Side-chain replacements in an antibody against an ArsR-type protein

The target was an HTH arsR-type domain-containing protein from Candidatus Bathyarchaeota: MKPFSNEAYYVFFSALANRTRLAIIDVLKDYPKTILEISEILDLKEKTITDTLKPLVDCMIVDSKKTGKENRYFLNKEIIEPLSEMLAFHVNKYCPGLEKCIPPSKLREYMKHEAAKTTYIEHE

The starting antibody Fv, numbered sequentially along each chain, was: VH: EVQLVESGGGLIQPGGSLRLSCSASEFTISNYYMTWVRQAPGKGLEWVSIIFSGGDTNYADSVKGRFSISRDDSRNTLYLQMNSLRAEDTAVYYCARISGTYYGGRWALSFDIWGQGTMVTVSS VL: QSALTQPPSASGSPGQSVTISCTGTRSGVGLVYPVSWYQQHPGKAPKLIISENSKRPSGVPARFSGSKSGNRASLTVSGLQTEDEADYYCSSFKFVLLKAVFGTGTKVTVL

A model of the two together, with the target as the first chain:
Amino acid sequence: MKPFSNEAYYVFFSALANRTRLAIIDVLKDYPKTILEISEILDLKEKTITDTLKPLVDCMIVDSKKTGKENRYFLNKEIIEPLSEMLAFHVNKYCPGLEKCIPPSKLREYMKHEAAKTTYIEHE
Amino acid sequence: EVQLVESGGGLIQPGGSLRLSCSASEFTISNYYMTWVRQAPGKGLEWVSIIFSGGDTNYADSVKGRFSISRDDSRNTLYLQMNSLRAEDTAVYYCARISGTYYGGRWALSFDIWGQGTMVTVSS
Amino acid sequence: QSALTQPPSASGSPGQSVTISCTGTRSGVGLVYPVSWYQQHPGKAPKLIISENSKRPSGVPARFSGSKSGNRASLTVSGLQTEDEADYYCSSFKFVLLKAVFGTGTKVTVL
């Protein structure tokens, strides 16, 4: 696989770092669904589902197919399956329970320490 | 023993405010998702709010904007601040600990430890 | 807003089996998330009796069993005993949304 720029990685993962977007992706893992079906499963308003789907479709993470009068949404497997397999491997290997996968307090401590080490350079 | 104890319930007039506390023994609340669940007299269980160790929160639609979940890790205590109370908020309020495992491609979460509850009555 | 649907009551004689259903949406889209079950005696806090659709926590008698298929989860209490008389709730957790839902509850009576 050829490497991408850091900006491309940042944009891609920033688009996924949203609980509602990830919930829609999660629900679509099983089979294609209409907006109404997604809304019922997640207990979210159809407008919220519609608004959340737009960027996912624009970024080619989700695609749609019209069946009769209804659009059915599904995951772009070429994009999502490799990512899902990597995450499942990590979770199965390193996360025997949810408490092991909560962002570790050590990471929060590390981020605080790195912020405290930030050097400010004045041009005067 | 691993234990949760709620306190702070009582009788309050509509529009009033009340803060519930939940003290944890023999486990550290910052390692777990913590939640509030309520039960109106003679009714079923209703999920109210959740807090993640990193500070992420969510609320049931019925309490959003009026209730605030928080915790004090130094006291190992969970809080629920309830403002603009209504008659329909009358219930026993339980705090609960969440545990989970990765199961079938999704996190299987459950409420594994419960307190005994504290009664809140909103009546004029 | 949308509670999981359970029958309001179920009953059986000592030694019999009682099965309680828990269903998701009315449209049949399925009960997507894993289900847990809780037992609540009058005046007491709920107690976890089934997690991960079918797993019993330590200390829960083997006569409690759970299953999930399609849009339906089920709790079966076999060899019914008088202390099994309680309210039973199913629950599922939409973890990515940080949202939980409980079933409507089932009162089990031991005749």
């Amino acid at each position: 696989m050829k490497p991408f720029s850091n900006e491309a990685y940042y944009v891609f993962f920033s688009a996924l770092a949203n609980r509602t977007r990830l919930a829609i992706i999660d629900v679509l893992k099983d089979y294609p669904k209409t907006i109404l079906e997604i809304s019922e499963i997640l207990d979210l308003k159809e407008k919220t589902i519609t608004d959340t789907l737009k960027p996912l479709v624009d970024c080619m993470i989700v695609d749609s197919k019209k069946t009769g009068k209804e659009n059915r949404y599904f995951l772009n497997k070429e994009i999502i399956e490799p990512l899902s397999e990597m995450l499942a491997f990590h979770v199965n290997k390193y996360c025997p329970g949810l408490e092991k996968c909560i962002p570790p307090s050590k990471l929060r401590e590390y981020m605080k320490h790195e912020a405290a080490k930030t050097t400010y350079i004045e041009h005067e | 023993e691993v234990q949760l104890v709620e306190s702070g319930g009582g009788l309050i007039q509509p529009g009033g405010s009340l803060r519930l506390s939940c003290s944890a023994s023999e486990f550290t609340i910052s390692n777990y998702y913590m939640t509030w669940v309520r039960q109106a007299p003679g009714k079923g269980l209703e999920w109210v709010s959740i807090i993640f160790s990193g500070g992420d929160t969510n609320y049931a639609d019925s309490v959003k904007g009026r209730f605030s979940i928080s915790r004090d890790d130094s006291r190992n205590t969970l809080y629920l601040q309830m403002n603009s109370l209504r008659a329909e908020d009358t219930a026993v309020y339980y705090c609960a600990r969440i545990s989970g495992t990765y199961y079938g491609g999704r996190w299987a979460l459950s409420f594994d430890i419960w307190g005994q509850g504290t009664m809140v009555t909103v009546s004029s | 807003q949308s509670a999981l649907t359970q029958p309001p009551s179920a009953s059986g004689s000592p030694g019999q089996s009682v099965t309680i259903s828990c269903t998701g949406t009315r449209s049949g889209v399925g009960l997507v998330y894993p289900v847990s079950w809780y037992q609540q005696h009058p005046g007491k806090a709920p107690k976890l009796i089934i997690s991960e659709n079918s797993k019993r926590p330590s200390g829960v008698p083997a006569r409690f069993s759970g299953s999930k298929s399609g849009n339906r989860a089920s709790l079966t209490v076999s060899g019914l005993q008088t202390e099994d008389e309680a309210d039973y709730y199913c629950s599922s957790f939409k973890f990515v949304l940080l949202k939980a839902v409980f079933g409507t509850g089932t009162k089990v009576t031991v005749l």

All structures, and all gains, losses and neutral results, were computed rather than measured.

Candidate 1 combined heavy Tyr32Met with heavy Arg106Asp and was expected to reduce affinity relative to the starting antibody, the parent sequence. Heavy Arg106 had formed salt bridges with target Asp26 and Asp30 and a hydrogen bond to the Asp26 backbone, while heavy Tyr32 had only grazed target Glu99. The variant could not be placed reliably on the target. An aspartate facing two other aspartates was a plausible source of repulsion, although the effects of the two replacements could not be separated.

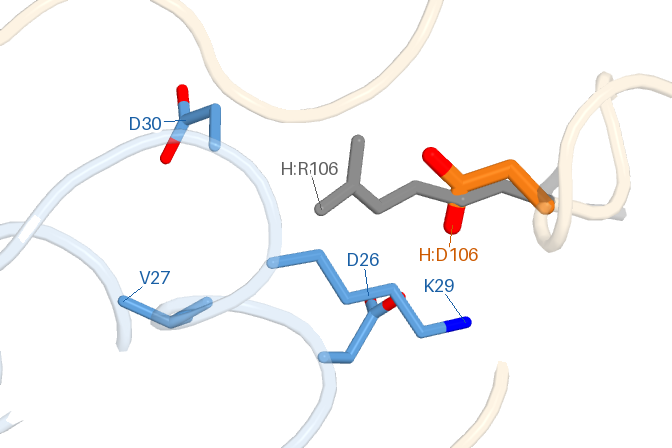
Heavy Arg106Asp is shown near target Asp26 and Asp30, with the old side chain gray, the new one orange and target residues blue. Dashes in these pictures mark polar contacts in a single prediction; the text follows the consensus of the predictions, so the two can differ.

Candidate 2, light Leu97Thr, was predicted to destabilize the complex severely. In the parent sequence, this CDR-L3 leucine lay against target Ala23, Leu42 and Leu44. No dependable model of the new contacts emerged, but threonine, being shorter and partly polar, probably covered that hydrophobic patch poorly.

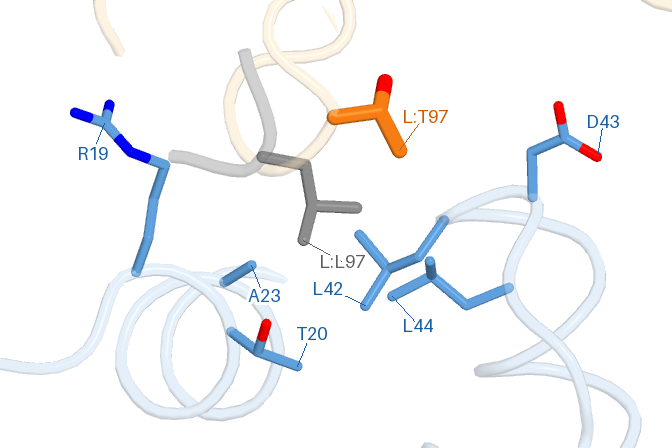
Light Leu97Thr is shown with target residues including Ala23, Leu42 and Leu44.

Candidate 3 carried heavy Trp107Leu, which was expected to reduce affinity sharply. The CDR-H3 tryptophan had spread across target Val91, Cys95, Gly97, Leu98 and Cys101. The position of the leucine variant remained uncertain. Since leucine was also hydrophobic, the result suggested that this surface needed the breadth and flat shape of the indole ring.

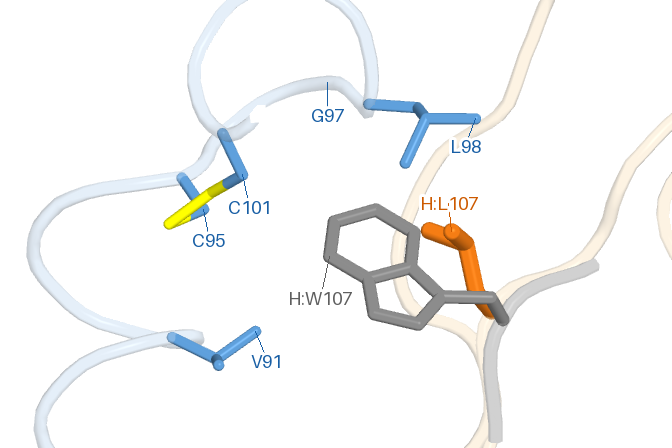
Heavy Trp107Leu is overlaid on the parent pose beside target Val91, Cys95, Gly97, Leu98 and Cys101.

Candidate 4 paired heavy Arg106Thr with light Ser27Ile, and together they were predicted to destabilize the complex. Threonine lacked the charge with which heavy Arg106 had engaged target Asp26 and Asp30. Isoleucine lacked the hydroxyl with which light Ser27, in CDR-L1, had hydrogen-bonded to target Glu40. Either loss could have mattered, and there was no trustworthy structure to help distinguish them.

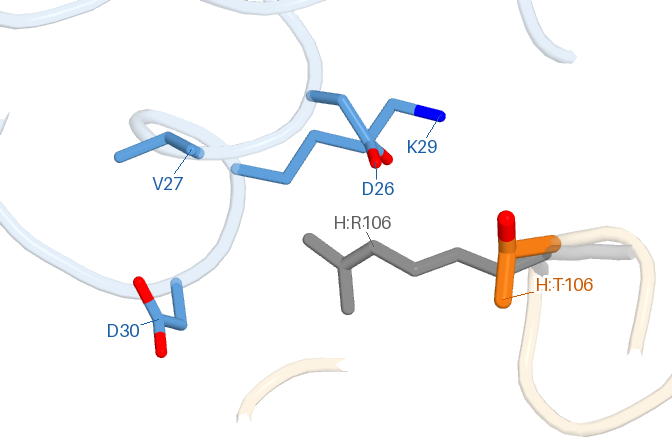
Heavy Arg106Thr is shown beside target Asp26, Val27, Lys29 and Asp30.

Candidate 5 introduced heavy Phe52Tyr in CDR-H2 and was expected to leave affinity about the same. The phenylalanine had rested on target Ile102 and Pro103. Tyrosine instead lay against target Glu99 and Lys100 and hydrogen-bonded to their backbone. It apparently traded one set of contacts for another of similar value, and the parent sequence was retained.

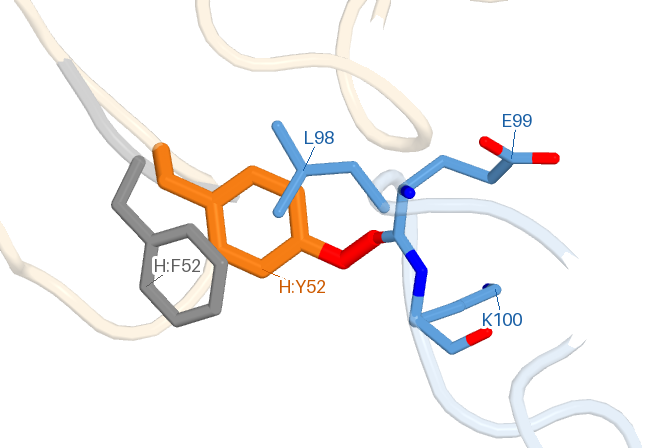
Heavy Phe52Tyr is shown near target Leu98, Glu99 and Lys100, with the parent laid onto the new pose.

Candidate 6 joined heavy Gly54Thr to heavy Arg106Thr, a combination predicted to destabilize the complex greatly. Heavy Gly54, in CDR-H2, had made only marginal contact with target Arg108, and the variant yielded no convincing binding arrangement. Removing the charge opposite target Asp26 and Asp30 was again a likely cost. Replacing glycine with a branched residue might also have strained the loop.

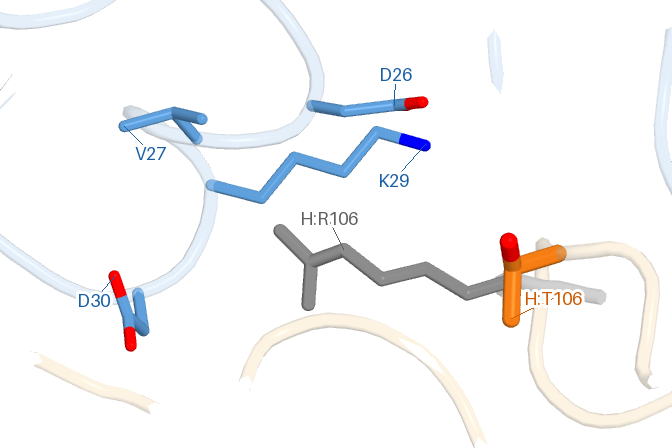
Heavy Arg106Thr is shown with target Asp26, Val27, Lys29 and Asp30.

Candidate 7 contained only heavy Arg106Lys and was expected to reduce affinity substantially. Its contacts could not be established, but this replacement isolated the position and preserved the positive charge. Charge alone therefore seemed insufficient. Arginine's flat guanidinium group, with its several hydrogen-bond donors, probably engaged target Asp26, Asp30 and the nearby backbone in a way that lysine's single amino group could not.

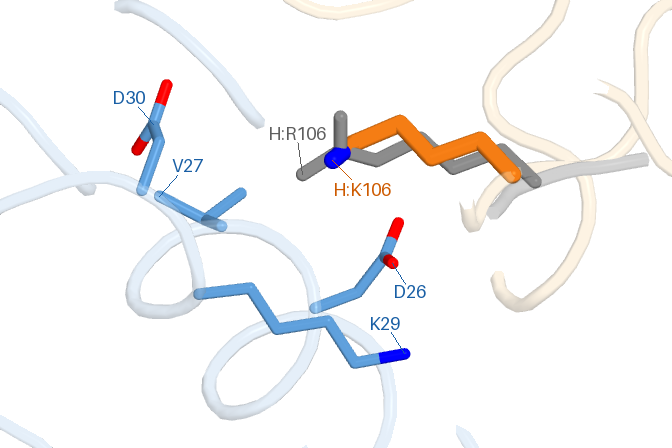
Heavy Arg106Lys is shown alongside target Asp26, Val27, Lys29 and Asp30.

Candidate 8 carried light Val96Phe, which was predicted to stabilize the complex. The CDR-L3 valine had contacted target Arg19, Leu22 and Ala23. Phenylalanine kept the backbone hydrogen bond to target Arg19 and shifted its packing along the helix to Leu22, Ala23 and Asp26. Elsewhere, heavy Phe52 lost contact with target Ile102, and light Tyr33 lost its hydrogen bond to target Asp26. The larger ring presumably fitted the helix well enough to outweigh those losses. This candidate became the parent sequence.

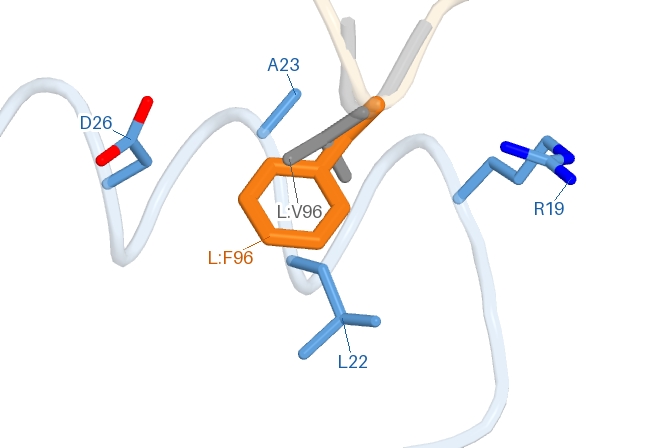
Light Val96Phe is shown against target Arg19, Leu22, Ala23 and Asp26.

Candidate 9, heavy Tyr33Phe, brought no appreciable change in predicted affinity and was not kept. The CDR-H1 tyrosine had touched target Leu98, and phenylalanine touched both Leu98 and Ile102. The hydroxyl thus appeared dispensable, with either ring able to serve this nonpolar surface.

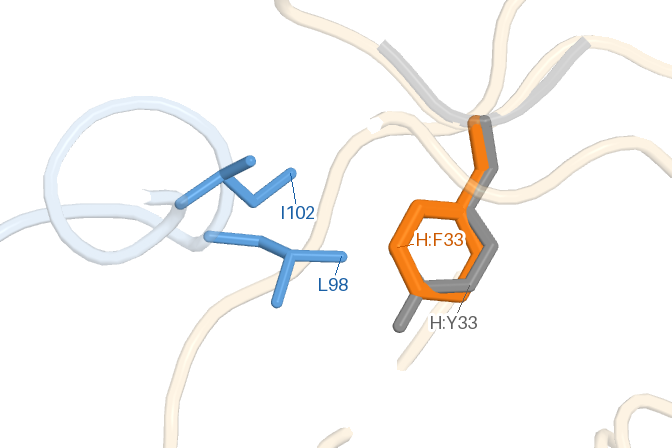
Heavy Tyr33Phe is shown next to target Leu98 and Ile102.

Candidate 10 combined heavy Leu109Ile with light Leu97Glu and was expected to reduce affinity. Heavy Leu109, in CDR-H3, had sat against target Leu98, which isoleucine scarcely reached. Light Glu97 retained contact with target Leu42 but lost Ala23 and Leu44. New contacts appeared elsewhere, including a hydrogen bond from light Lys94 to the backbone of target Ile41, but did not make up the difference. Looser packing at either site, or a charge on a hydrophobic patch, could have been responsible.

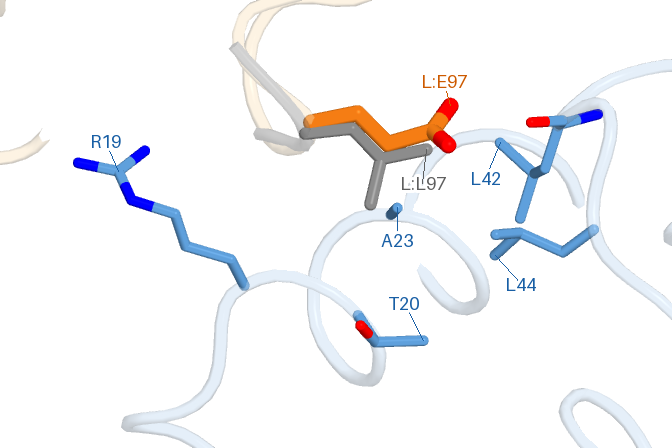
Light Leu97Glu is shown among target Arg19, Thr20, Ala23, Leu42 and Leu44.

Candidate 11 introduced heavy Tyr32Ala, and the complex was predicted to be about as stable as before. In the parent sequence, this CDR-H1 tyrosine leaned on target Glu99, whereas alanine made no persistent contact. That interaction evidently contributed little, despite the size of the ring. The replacement was not carried forward.

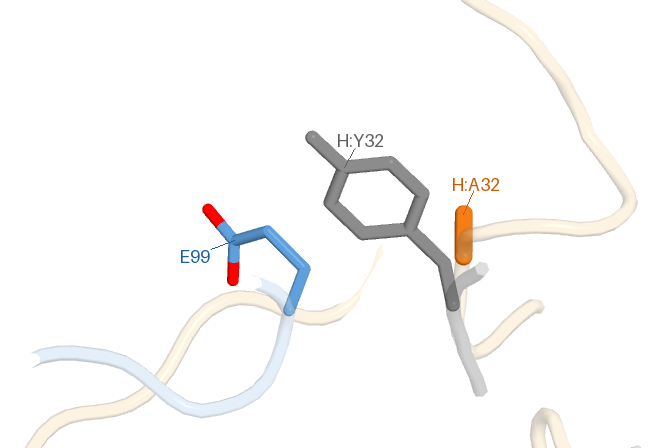
Heavy Tyr32Ala is shown near target Glu99.

Candidate 12 paired heavy Phe52Ile with heavy Gly105Gln, and together they were expected to enhance affinity. Heavy residue 52 only brushed target Arg19, both before and after. In CDR-H3, glutamine preserved the glycine's backbone hydrogen bond to target Lys29 and added packing against that residue. This extra contact offered a possible explanation, but neither replacement was tested alone. Both entered the parent sequence.

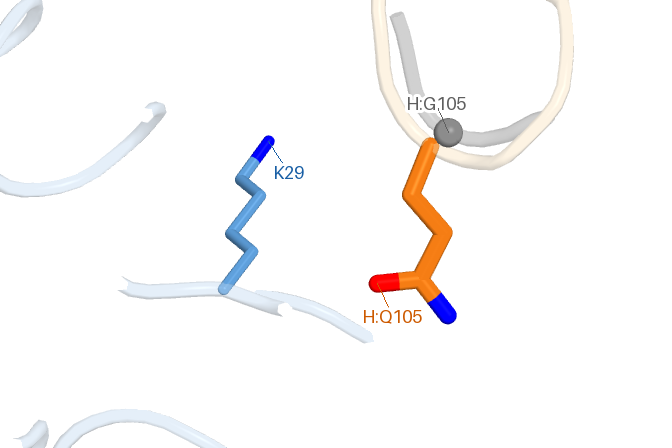
Heavy Gly105Gln is shown beside target Lys29.

Candidate 13, with heavy Ile29Phe and heavy Gly55Ser, was predicted to leave stability essentially unchanged. Neither position, in CDR-H1 and CDR-H2 respectively, consistently touched the target before or after. Heavy Tyr33 and Ile52 gained contact with target Pro104, and heavy Tyr33 hydrogen-bonded to the backbone of target Ile102, while heavy Trp107 lost contact with target Gly97. These shifts brought no net advantage, and the parent sequence stood.

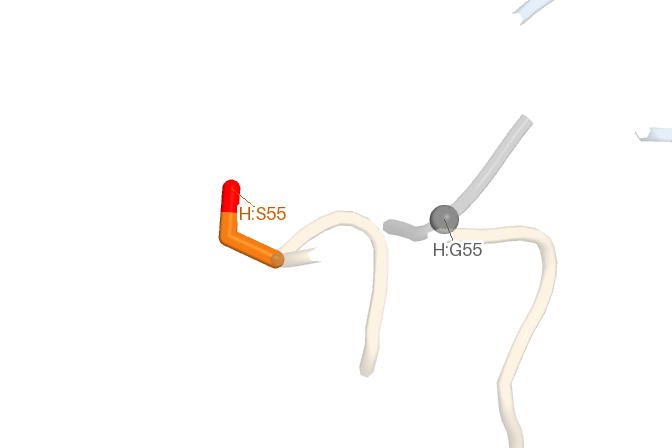
Heavy Gly55Ser is shown with the parent laid onto the new pose and no target residue close enough to draw.

Candidate 14 carried heavy Thr101Tyr and light Leu98Glu, which were predicted to destabilize the complex strongly. Heavy Thr101 had skimmed target Pro96, and tyrosine found no lasting contact. Light Glu98 lay against target Arg19, as the leucine had, and added a salt bridge to it. However, light Phe96 lost its backbone hydrogen bond to the same arginine. The new ion pair may have disturbed a more useful arrangement, though the tyrosine could also have unsettled CDR-H3.

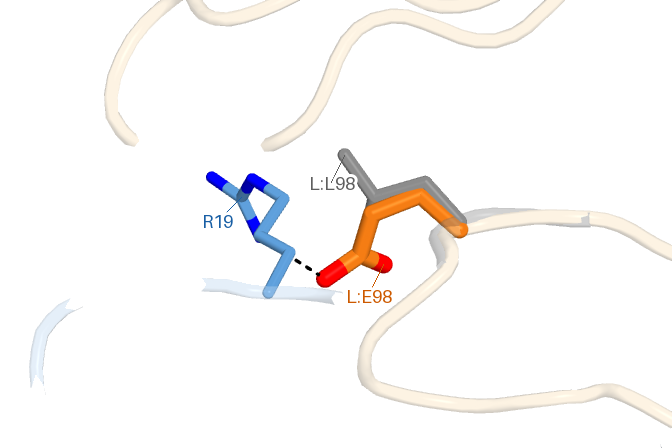
Light Leu98Glu is shown near target Arg19, with the parent laid onto the new pose.

Candidate 15 combined heavy Asn31Lys with light Val32Ile and was expected to have little effect on affinity. Heavy residue 31 remained at the fringe of target Glu99, forming no salt bridge despite its new charge. Light Ile32 kept the valine's contact with target Ile41 and also reached target Val27. The added contact brought no evident benefit in this pair, and neither replacement was retained.

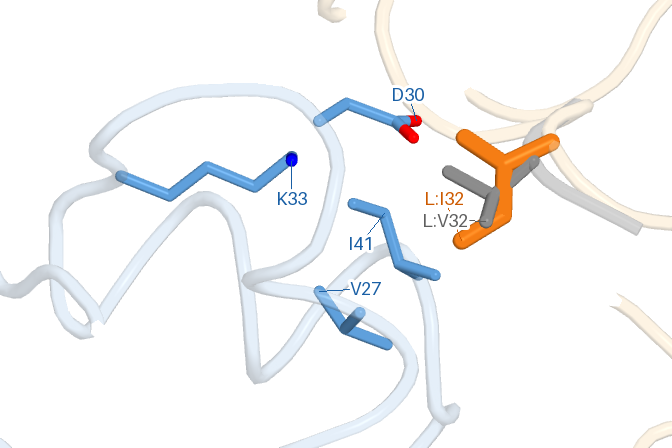
Light Val32Ile is shown with target Val27, Asp30, Lys33 and Ile41.

The best design overall was candidate 12, carrying light Val96Phe, heavy Phe52Ile and heavy Gly105Gln. Together these were expected to enhance affinity greatly over the starting antibody, although confidence in the modelled interface was moderate.

Its sequence was: VH: EVQLVESGGGLIQPGGSLRLSCSASEFTISNYYMTWVRQAPGKGLEWVSIIISGGDTNYADSVKGRFSISRDDSRNTLYLQMNSLRAEDTAVYYCARISGTYYGQRWALSFDIWGQGTMVTVSS VL: QSALTQPPSASGSPGQSVTISCTGTRSGVGLVYPVSWYQQHPGKAPKLIISENSKRPSGVPARFSGSKSGNRASLTVSGLQTEDEADYYCSSFKFFLLKAVFGTGTKVTVL

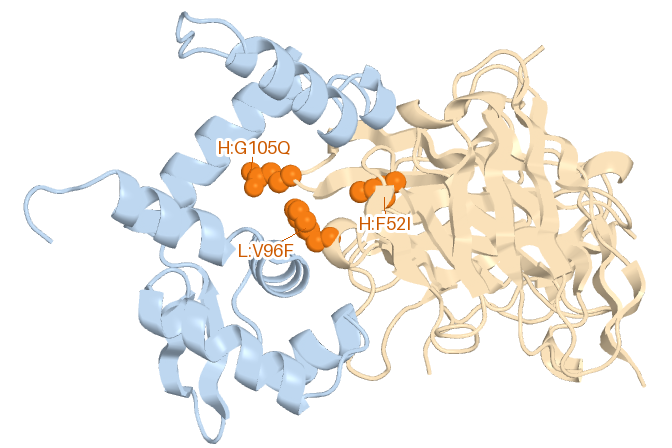
The whole final complex is shown with the target pale blue, the binder pale orange and side chains that differ from the start as orange spheres.

Against this target, the predictions favored three anchors: arginine at heavy 106 for target Asp26 and Asp30, tryptophan at heavy 107 for the surface around target Val91 and Leu98, and leucine at light 97 for target Ala23, Leu42 and Leu44. They also favored an aromatic ring at light 96, with its backbone hydrogen bond to target Arg19 intact, and glutamine at heavy 105 together with isoleucine at heavy 52. Support for keeping light Ser27, light Leu98 and heavy Leu109 was weaker, because it came only from paired replacements. Heavy 32 tolerated losing its ring, and heavy 33 its hydroxyl. The predictions argued against replacing heavy Arg106 even with lysine, shrinking heavy Trp107, putting a polar or charged residue at light 97, or assuming that an extra hydrogen bond or salt bridge would improve the design.